# Designing an antibody Fv against a bacterial thioredoxin domain-containing protein

The target was a thioredoxin domain-containing protein from bacteria, with this sequence: MNPVHTESNSMHLRNKFSLMLFYRDDNRESQAMRIVINEAVQQFELQKIISIEEVEFDRENELCLRYKIYGFPTLLVFVNQELVEKYYGQIQKNDIEKILHELIHN

The starting antibody Fv, numbered sequentially along each chain, was: VH: EVQLVESGAEVKKPGSSVKVSCMASGGDFDNRIFSWVRQAPGQGLEWMGGIGIASRNTNYAQKFQGRVTITADASTSTVYMELSSLRSEDTAVYYCARSGIILTPGGLTPVPDVWGQGTTVTVSS VL: QSALTQPASLSGSPGQSITISCSGSSSDSVAGQSISWYQQHPGKAPKLIIYDDSKRASGVSDRLSGSKSGTTASLTISGLQAEDEADYYCSSALSSKSYVFGGGTKLTVL

The predicted pose of the binder on its target:
């Protein structure tokens, strides 16, 4: 039996993770984040344990009211349907990859 | 906990094909990236190609493009490598490896961290 | 694509320290890459010993250390022992599904 040699062997495969991105189609920062998130999930084969929901920002949108979303882009992170983090404004590829890494190891 | 067990040694004639299997046990298969790496006698390690199990996307080293096919069967947790048009130069030990995902300053990075025992393929004329 | 260049062979006496180099073909190739090191004893599969330039894999002796400076990654083995006699490979990921290995270094302990 090989012991765990890297951080990735401790992936929490029983958990389900969700990312909810509040965006606007005409906003370049929103589009950049959308692309980075989707590419990272696909490149590292995480599609079956991380779901991505994209919500068009509108002050009267039910999800925006529910989670108190006042601007875009905004990223919410859920573990087993419980909100655990909220990120306001554009975050960069490195930050997104840090979030994904923490999810699959915690 | 995770083990990779490869199929047994093969003796093949030039021009034929070989298909080596690699069965993973003791861990998640569906969200992993697997690679095949070979080593000719007295030579170094040579990456041949890899596969992402969730997407089934493959990538092959240029040297093997057109001769290697990597596939997977999730129901048996098995990855396969088929090498066609065998030559004596293909005599080697063929390893499968599973990658972990680590976080580096450059971002997420795969690292082959679990290896099979190797399958010896001998191509003799 | 940059090849990873290692010396073909090195030797040392028990108790000494040795350093195995791993260089890219350009000044920035190794500096921007996460370098891993593998140890391979005869007849055995490669074993990951160092990842992310300097982190030890589980169960690896603290006599083995990795570092990176500029275009060169280094594996240092201190207090050489007979069990350190093996082939050593550096490696880097080129993508999520693509890797490169250095040519390998045969370490002999005299």
């Amino acid at each position: 039996m090989n012991p765990v040699h890297t951080e990735s062997n401790s992936m929490h495969l029983r958990n389900k993770f969700s990312l909810m991105l509040f965006y606007r189609d005409d906003n370049r920062e929103s589009q950049a984040m959308r692309i980075v998130i989707n590419e990272a999930v696909q490149q590292f084969e995480l599609q079956k344990i991380i779901s991505i929901e994209e919500v068009e920002f509108d002050r009267e949108n039910e999800l925006c009211l529910r989670y108190k979303i006042y601007g875009f882009p905004t990223l919410l992170v859920f573990v087993n349907q419980e909100l655990v983090e909220k990120y306001y404004g554009q975050i960069q590829k490195n930050d997104i990859e840090k979030i994904l890494h923490e999810l699959i190891h915690n | 906990e995770v083990q990779l067990v490869e199929s047994g040694a093969e003796v093949k004639k030039p021009g034929s094909s070989v298909k080596v299997s690699c069965m993973a046990s003791g861990g998640d298969f569906d969200n992993r990236i697997f690679s095949w790496v070979r080593q000719a006698p007295g030579q170094g390690l040579e990456w041949m190609g890899g596969i992402g199990i969730a997407s089934r996307n493959t990538n092959y080293a240029q040297k093997f493009q057109g001769r290697v096919t990597i596939t997977a069967d999730a129901s048996t947790s098995t990855v396969y490598m088929e090498l066609s048009s065998l030559r004596s130069e293909d005599t080697a030990v063929y390893y499968c490896a599973r990658s972990g995902i680590i976080l580096t300053p450059g971002g997420l990075t795969p690292v082959p961290d679990v290896w099979g025992q190797g399958t010896t393929v001998t191509v003799s004329s | 694509q940059s090849a990873l260049t290692q010396p073909a062979s090195l030797s040392g006496s028990p108790g000494q320290s040795i350093t195995i180099s791993c260089s890219g073909s350009s000044s920035d190739s190794v500096a921007g890459q996460s370098i891993s090191w593998y140890q391979q004893h005869p007849g055995k599969a490669p074993k990951l010993i160092i990842y992310d330039d300097s982190k030890r894999a589980s169960g690896v002796s603290d006599r083995l250390s990795g570092s990176k400076s500029g275009t060169t990654a280094s594996l240092t083995i201190s207090g050489l022992q007979a069990e350190d006699e093996a082939d050593y490979y550096c490696s880097s990921a080129l993508s999520s599904k693509s890797y490169v290995f250095g040519g390998g270094t045969k370490l002999t302990v005299l």

All structures and effects on binding described here were computed predictions, not measurements.

## The CDR-H1 loop and the edges of the interface

The first round made two heavy-chain mutations, R to V at position 32 and I to Y at position 33, and they were predicted to impair binding severely. R32 had only grazed the target's S8, N9, M11 and E45, while I33 had packed against E45. The variant could not be placed reliably on the target. A bulky tyrosine may have crowded E45, but the two effects could not be separated, and the starting design remained the reference.

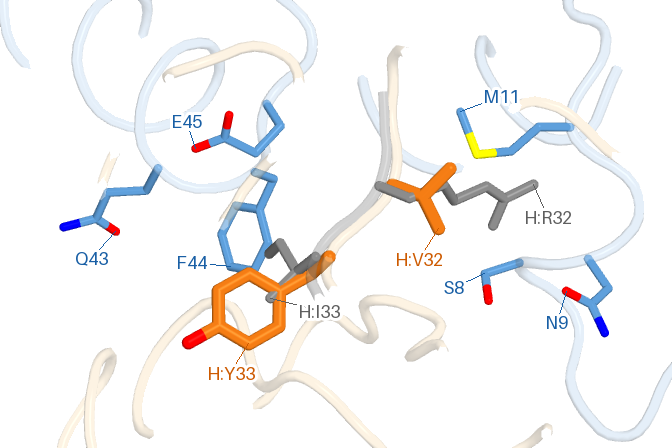
Heavy-chain R32V and I33Y are laid onto the earlier pose near target S8, N9, M11 and E45, with old side chains gray, new ones orange and target residues blue. These views use one predicted model apiece and draw its polar contacts as dashes; the text goes by what most predictions agree on, which may be fewer bonds.

The second round paired L to H at heavy-chain position 103 with S to Y at light-chain position 58, for a large predicted loss. L103, in CDR-H3, had rested on the target's K98 and H101, and S58, in CDR-L2, on the target's H5. With aromatic rings at both positions, no dependable complex emerged, and either could have been responsible.

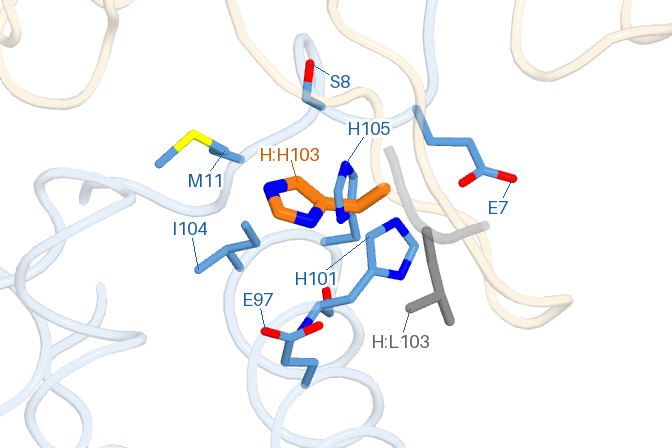
Heavy-chain L103H is laid onto the earlier pose near target E97, H101, I104 and H105.

In the third round, R to K at heavy-chain position 32 was predicted to strengthen binding. Lysine kept the positive charge and the faint contact with the target's E45, but no longer brushed S8, N9 or M11, and the antibody's pose shifted. The slimmer side chain may have allowed a better overall fit, although no new contact at this position explained the gain. This variant became the reference.

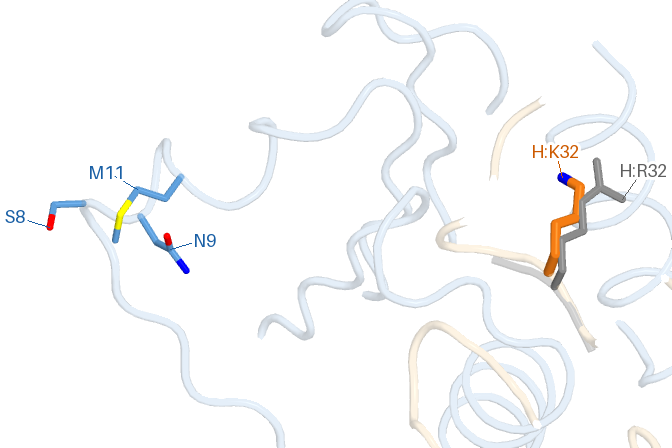
Heavy-chain R32K is shown with target S8, N9 and M11.

## CDR-H3 on the target's last helix, and CDR-H2 at its E45 loop

Changing L to V at heavy-chain position 103 in the fourth round greatly reduced predicted binding. Leucine had lain against the target's E97, K98 and H101, and the valine variant had no trustworthy pose. Valine is also hydrophobic, but it is shorter and branches next to the backbone, so leucine's reach and shape probably mattered.

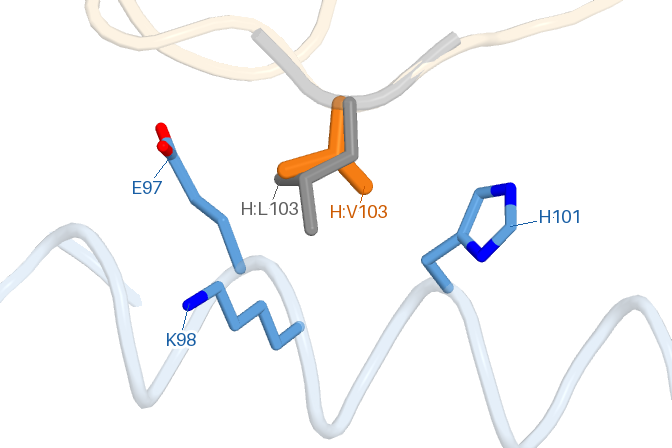
Heavy-chain L103V is shown with target E97, K98 and H101.

The fifth round, A to I at heavy-chain position 54, was predicted to weaken binding. Alanine had made a backbone hydrogen bond to the target's E45 and packed against E45 and K48. Isoleucine kept all this and also reached Q47. Nearby, heavy-chain D30 gained a salt bridge to the target's K48 and heavy-chain I53 a backbone hydrogen bond to E45, while heavy-chain N31 lost its packing on the target's I49. The added contacts did not translate into a better design, perhaps because the larger side chain disturbed the fit of the neighboring loops.

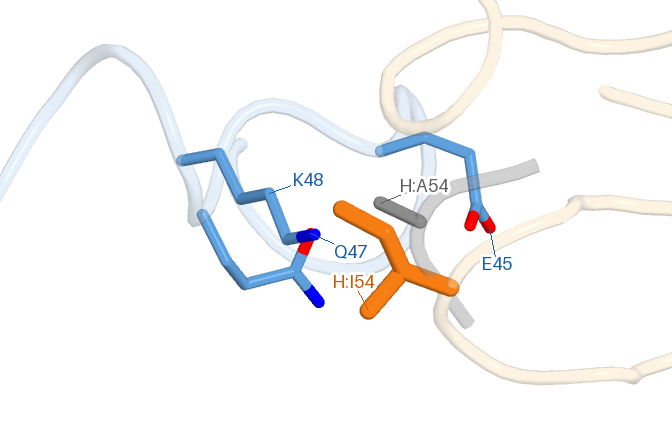
Heavy-chain A54I is shown with target E45, Q47 and K48.

For the sixth round, I to Q at heavy-chain position 102 brought a steep predicted loss. Isoleucine had made only glancing contact with the target's H101, yet glutamine left the docking uncertain. So small a contact hardly explained the result. I102 may instead have supported the shape of CDR-H3.

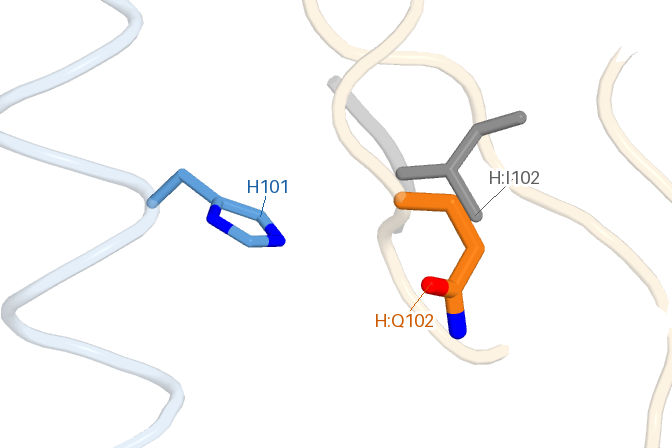
Heavy-chain I102Q is shown with target H101.

The seventh round combined G to A at heavy-chain position 100 with T to S at heavy-chain position 109, and predicted binding improved. Position 100 had no consistent contact with the target before or after, and position 109 only skimmed the target's F44 with either side chain. Alanine restricts a backbone more than glycine does, so the benefit may have come from within the loop. Neither mutation could be credited alone, and both were carried into the new reference.

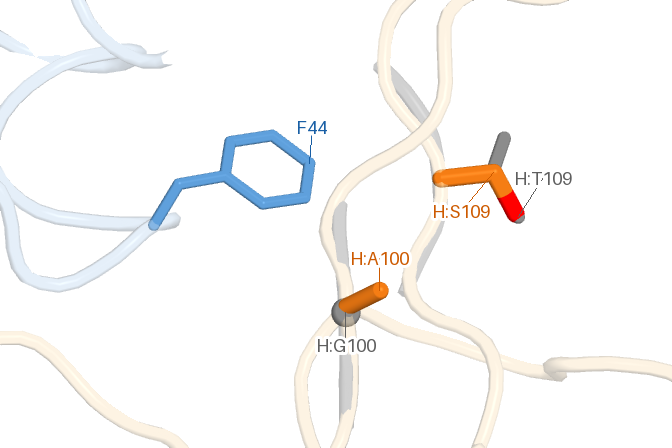
Heavy-chain G100A and T109S are shown with target F44.

Predicted binding fell sharply in the eighth round, with A to G at heavy-chain position 54. Alanine had packed on the target's E45 and hydrogen-bonded to it through the backbone, whereas the glycine variant found no convincing pose. Glycine could in principle make the same bond, but it removes the methyl group and loosens the loop. Together with the isoleucine result, this suggested that the site suited a small side chain better than a large one or none.

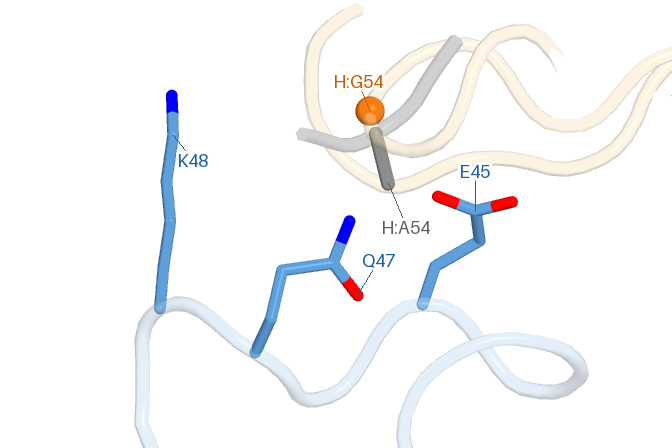
Heavy-chain A54G is shown with target E45, Q47 and K48.

## CDR-H3 around the target's F44 and E97, with its neighboring loops

In the ninth round, L to R at heavy-chain position 108 was predicted to weaken binding drastically. Leucine had nestled among the target's F44, E97, L100 and H101, with its backbone hydrogen-bonded to E97. The arginine variant could not be docked with confidence. Although the acidic E97 was close, F44 and L100 made this a largely nonpolar site, probably a poor place for a long, charged side chain.

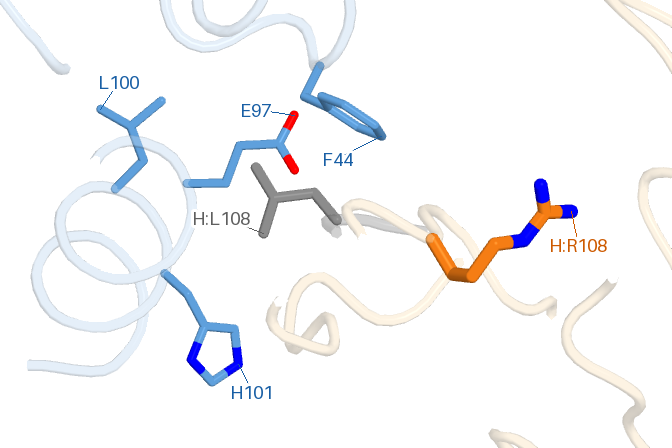
Heavy-chain L108R is laid onto the earlier pose among target F44, E97, L100 and H101.

A large predicted loss followed G to D at heavy-chain position 107 in the tenth round. Glycine had just touched the target's E97, and with aspartate no reliable arrangement was found. Repulsion between the two acids was possible, but so was a simpler problem: a side chain of any kind might not have fitted this part of the loop.

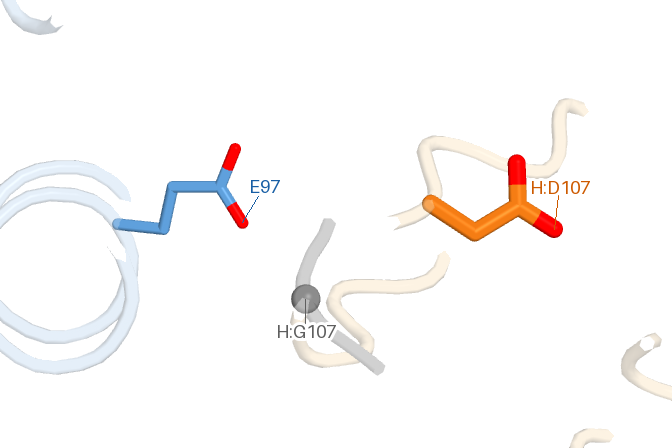
Heavy-chain G107D is laid onto the earlier pose beside target E97.

The eleventh round made G to P at heavy-chain position 52 and A to R at heavy-chain position 54, which greatly reduced predicted binding. G52 had lain at the fringe of the target's E45, while A54 had packed on it and made a backbone hydrogen bond to it. The variant's placement was unresolved. Proline may have distorted CDR-H2, or arginine may have been too large for position 54.

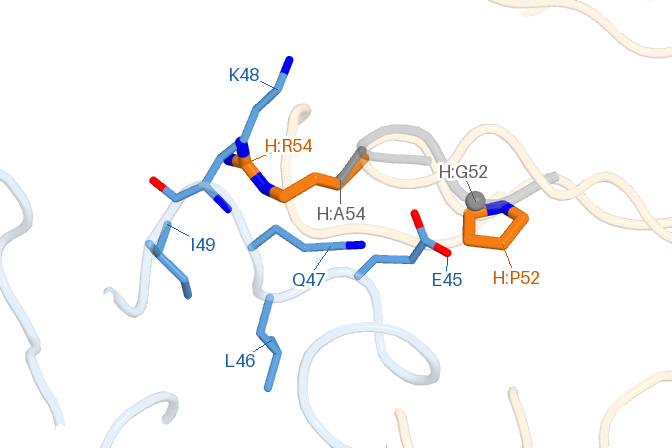
Heavy-chain G52P and A54R are laid onto the earlier pose beside target E45, L46, Q47, K48 and I49.

G to L at heavy-chain position 107, in the twelfth round, was predicted to impair binding heavily. In place of glycine's light touch on the target's E97, there was no credible complex. Because neutral leucine fared as aspartate had, charge alone was an unlikely explanation. The loop more probably needed glycine's small size or its backbone freedom.

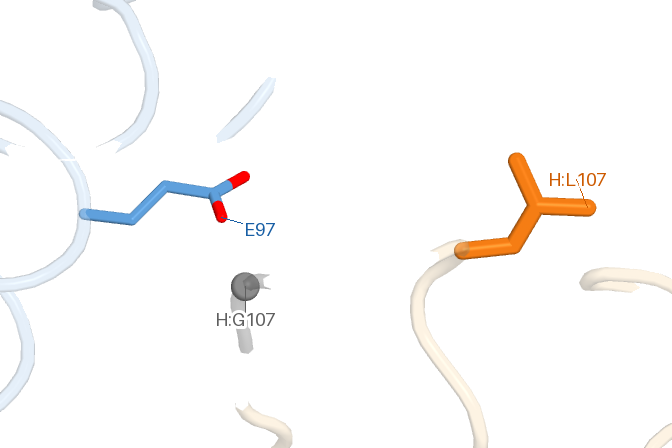
Heavy-chain G107L is laid onto the earlier pose beside target E97.

The thirteenth round joined I to S at heavy-chain position 53 with I to V at heavy-chain position 101, and predicted binding was essentially unchanged. I53 had made a backbone hydrogen bond to the target's E45, which serine only grazed. V101 retained isoleucine's packing on the target's F44 and I104 and added a backbone hydrogen bond to H105. The effects may have offset each other, or both may have been minor. The reference was kept.

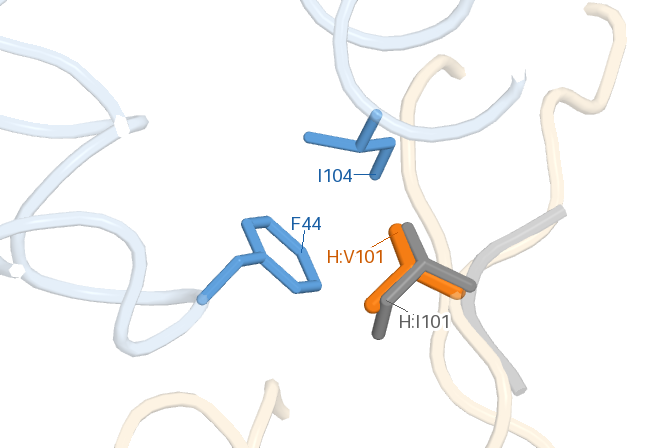
Heavy-chain I101V is shown with target F44 and I104.

With I to P at heavy-chain position 102, the fourteenth round gave a major predicted loss. Isoleucine had again been only in marginal contact with the target's H101, and the proline variant lacked a well-defined pose. Proline constrains the backbone and removes its amide hydrogen. Like the glutamine result, this suggested that I102 helped to position its packing neighbors, heavy-chain I101 and L103.

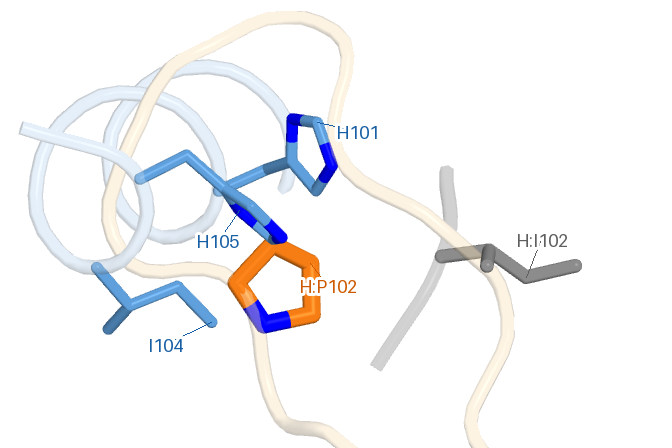
Heavy-chain I102P is laid onto the earlier pose near target H101, I104 and H105.

In the fifteenth round, predicted binding was much reduced by L to N at heavy-chain position 103. Leucine had packed against the target's K98 and H101, and asparagine left no dependable model of the complex. Asparagine has a similar branching pattern but is polar, whereas valine had been nonpolar but differently shaped. The site therefore seemed to need both leucine's shape and its hydrophobicity, plausibly to cover the lysine's hydrocarbon stem and the histidine ring.

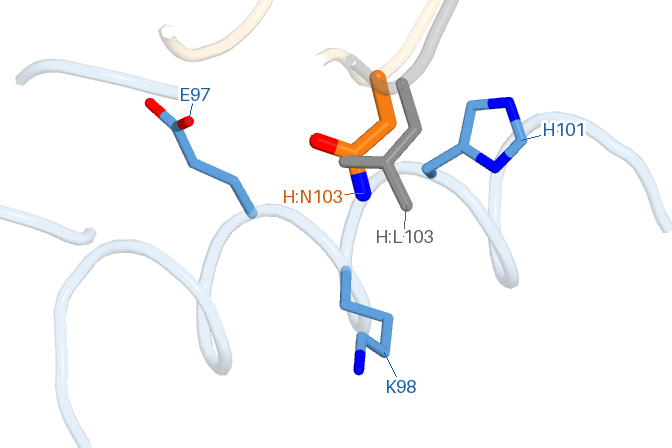
Heavy-chain L103N is shown with target E97, K98 and H101.

The sixteenth round brought P to T at heavy-chain position 110 and A to P at light-chain position 57, for a predicted gain. Proline 110 had scarcely reached the target's F44, but threonine packed against it. Light-chain position 57 made no lasting contact with the target in either form. Fuller coverage of the phenylalanine was a plausible cause, although an indirect contribution from the light chain could not be excluded. Both mutations entered the reference.

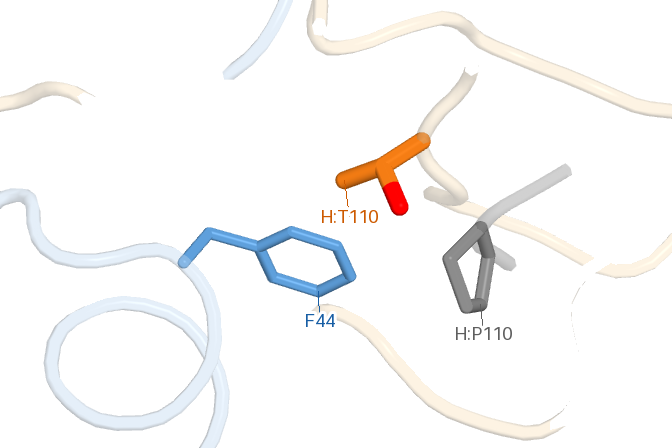
Heavy-chain P110T is shown with target F44.

In the seventeenth round, L to V at heavy-chain position 108 and S to G at light-chain position 96 were predicted to weaken binding greatly. L108 had packed among the target's F44, E97, L100 and H101. S96, in CDR-L3, had hydrogen-bonded to the backbone of the target's Q43 and packed on Q43 and F44. The variant had no reliable pose. Both mutations trimmed side chains that met F44, and glycine also removed a hydrogen-bonding hydroxyl, so either or both may have caused the loss.

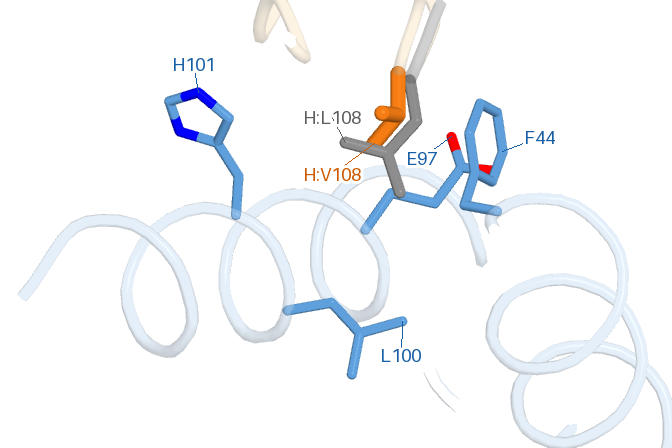
Heavy-chain L108V is laid onto the earlier pose among target F44, E97, L100 and H101.

## The whole interface

The best design was the reference from the sixteenth round. It carried R to K at position 32, G to A at position 100, T to S at position 109 and P to T at position 110 in the heavy chain, plus A to P at position 57 in the light chain. Its interface was modelled with confidence, and its predicted binding was far better than that of the starting design.

Its sequence was: VH: EVQLVESGAEVKKPGSSVKVSCMASGGDFDNKIFSWVRQAPGQGLEWMGGIGIASRNTNYAQKFQGRVTITADASTSTVYMELSSLRSEDTAVYYCARSAIILTPGGLSTVPDVWGQGTTVTVSS VL: QSALTQPASLSGSPGQSITISCSGSSSDSVAGQSISWYQQHPGKAPKLIIYDDSKRPSGVSDRLSGSKSGTTASLTISGLQAEDEADYYCSSALSSKSYVFGGGTKLTVL

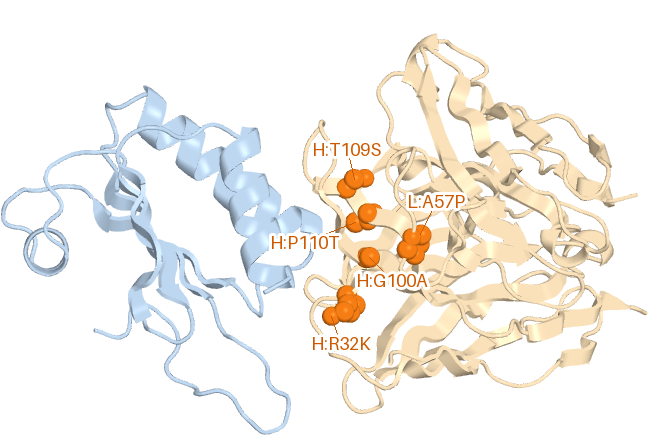
The final complex is shown with the target pale blue, the binder pale orange and the side chains that differ from the start as orange spheres.

The predictions favored nonpolar side chains against the target's F44 and last helix. Heavy-chain L108 covered F44, E97, L100 and H101, and heavy-chain L103 covered K98 and H101. Heavy-chain I101 met F44 and I104, where valine also appeared acceptable, and heavy-chain T110 added packing on F44.

Around the target's E45, the predictions favored small residues and hydrogen bonds. Heavy-chain A54 and S55 bonded to it through their backbones, with S55 also using its side chain, while heavy-chain I33 packed against it and light-chain K97 supplied a salt bridge. Light-chain S96 and K97 held the backbone of the target's Q43, and heavy-chain D30 and N31 rested on its K48 and I49.

In the heavy chain, the predictions argued against shorter or polar residues at 103, arginine at 108, and either removing or enlarging the side chain at 54. They also favored keeping I102 and G107, despite their slight contact with the target. The predicted gains came from modest mutations around the main contacts, which left those anchoring residues in place.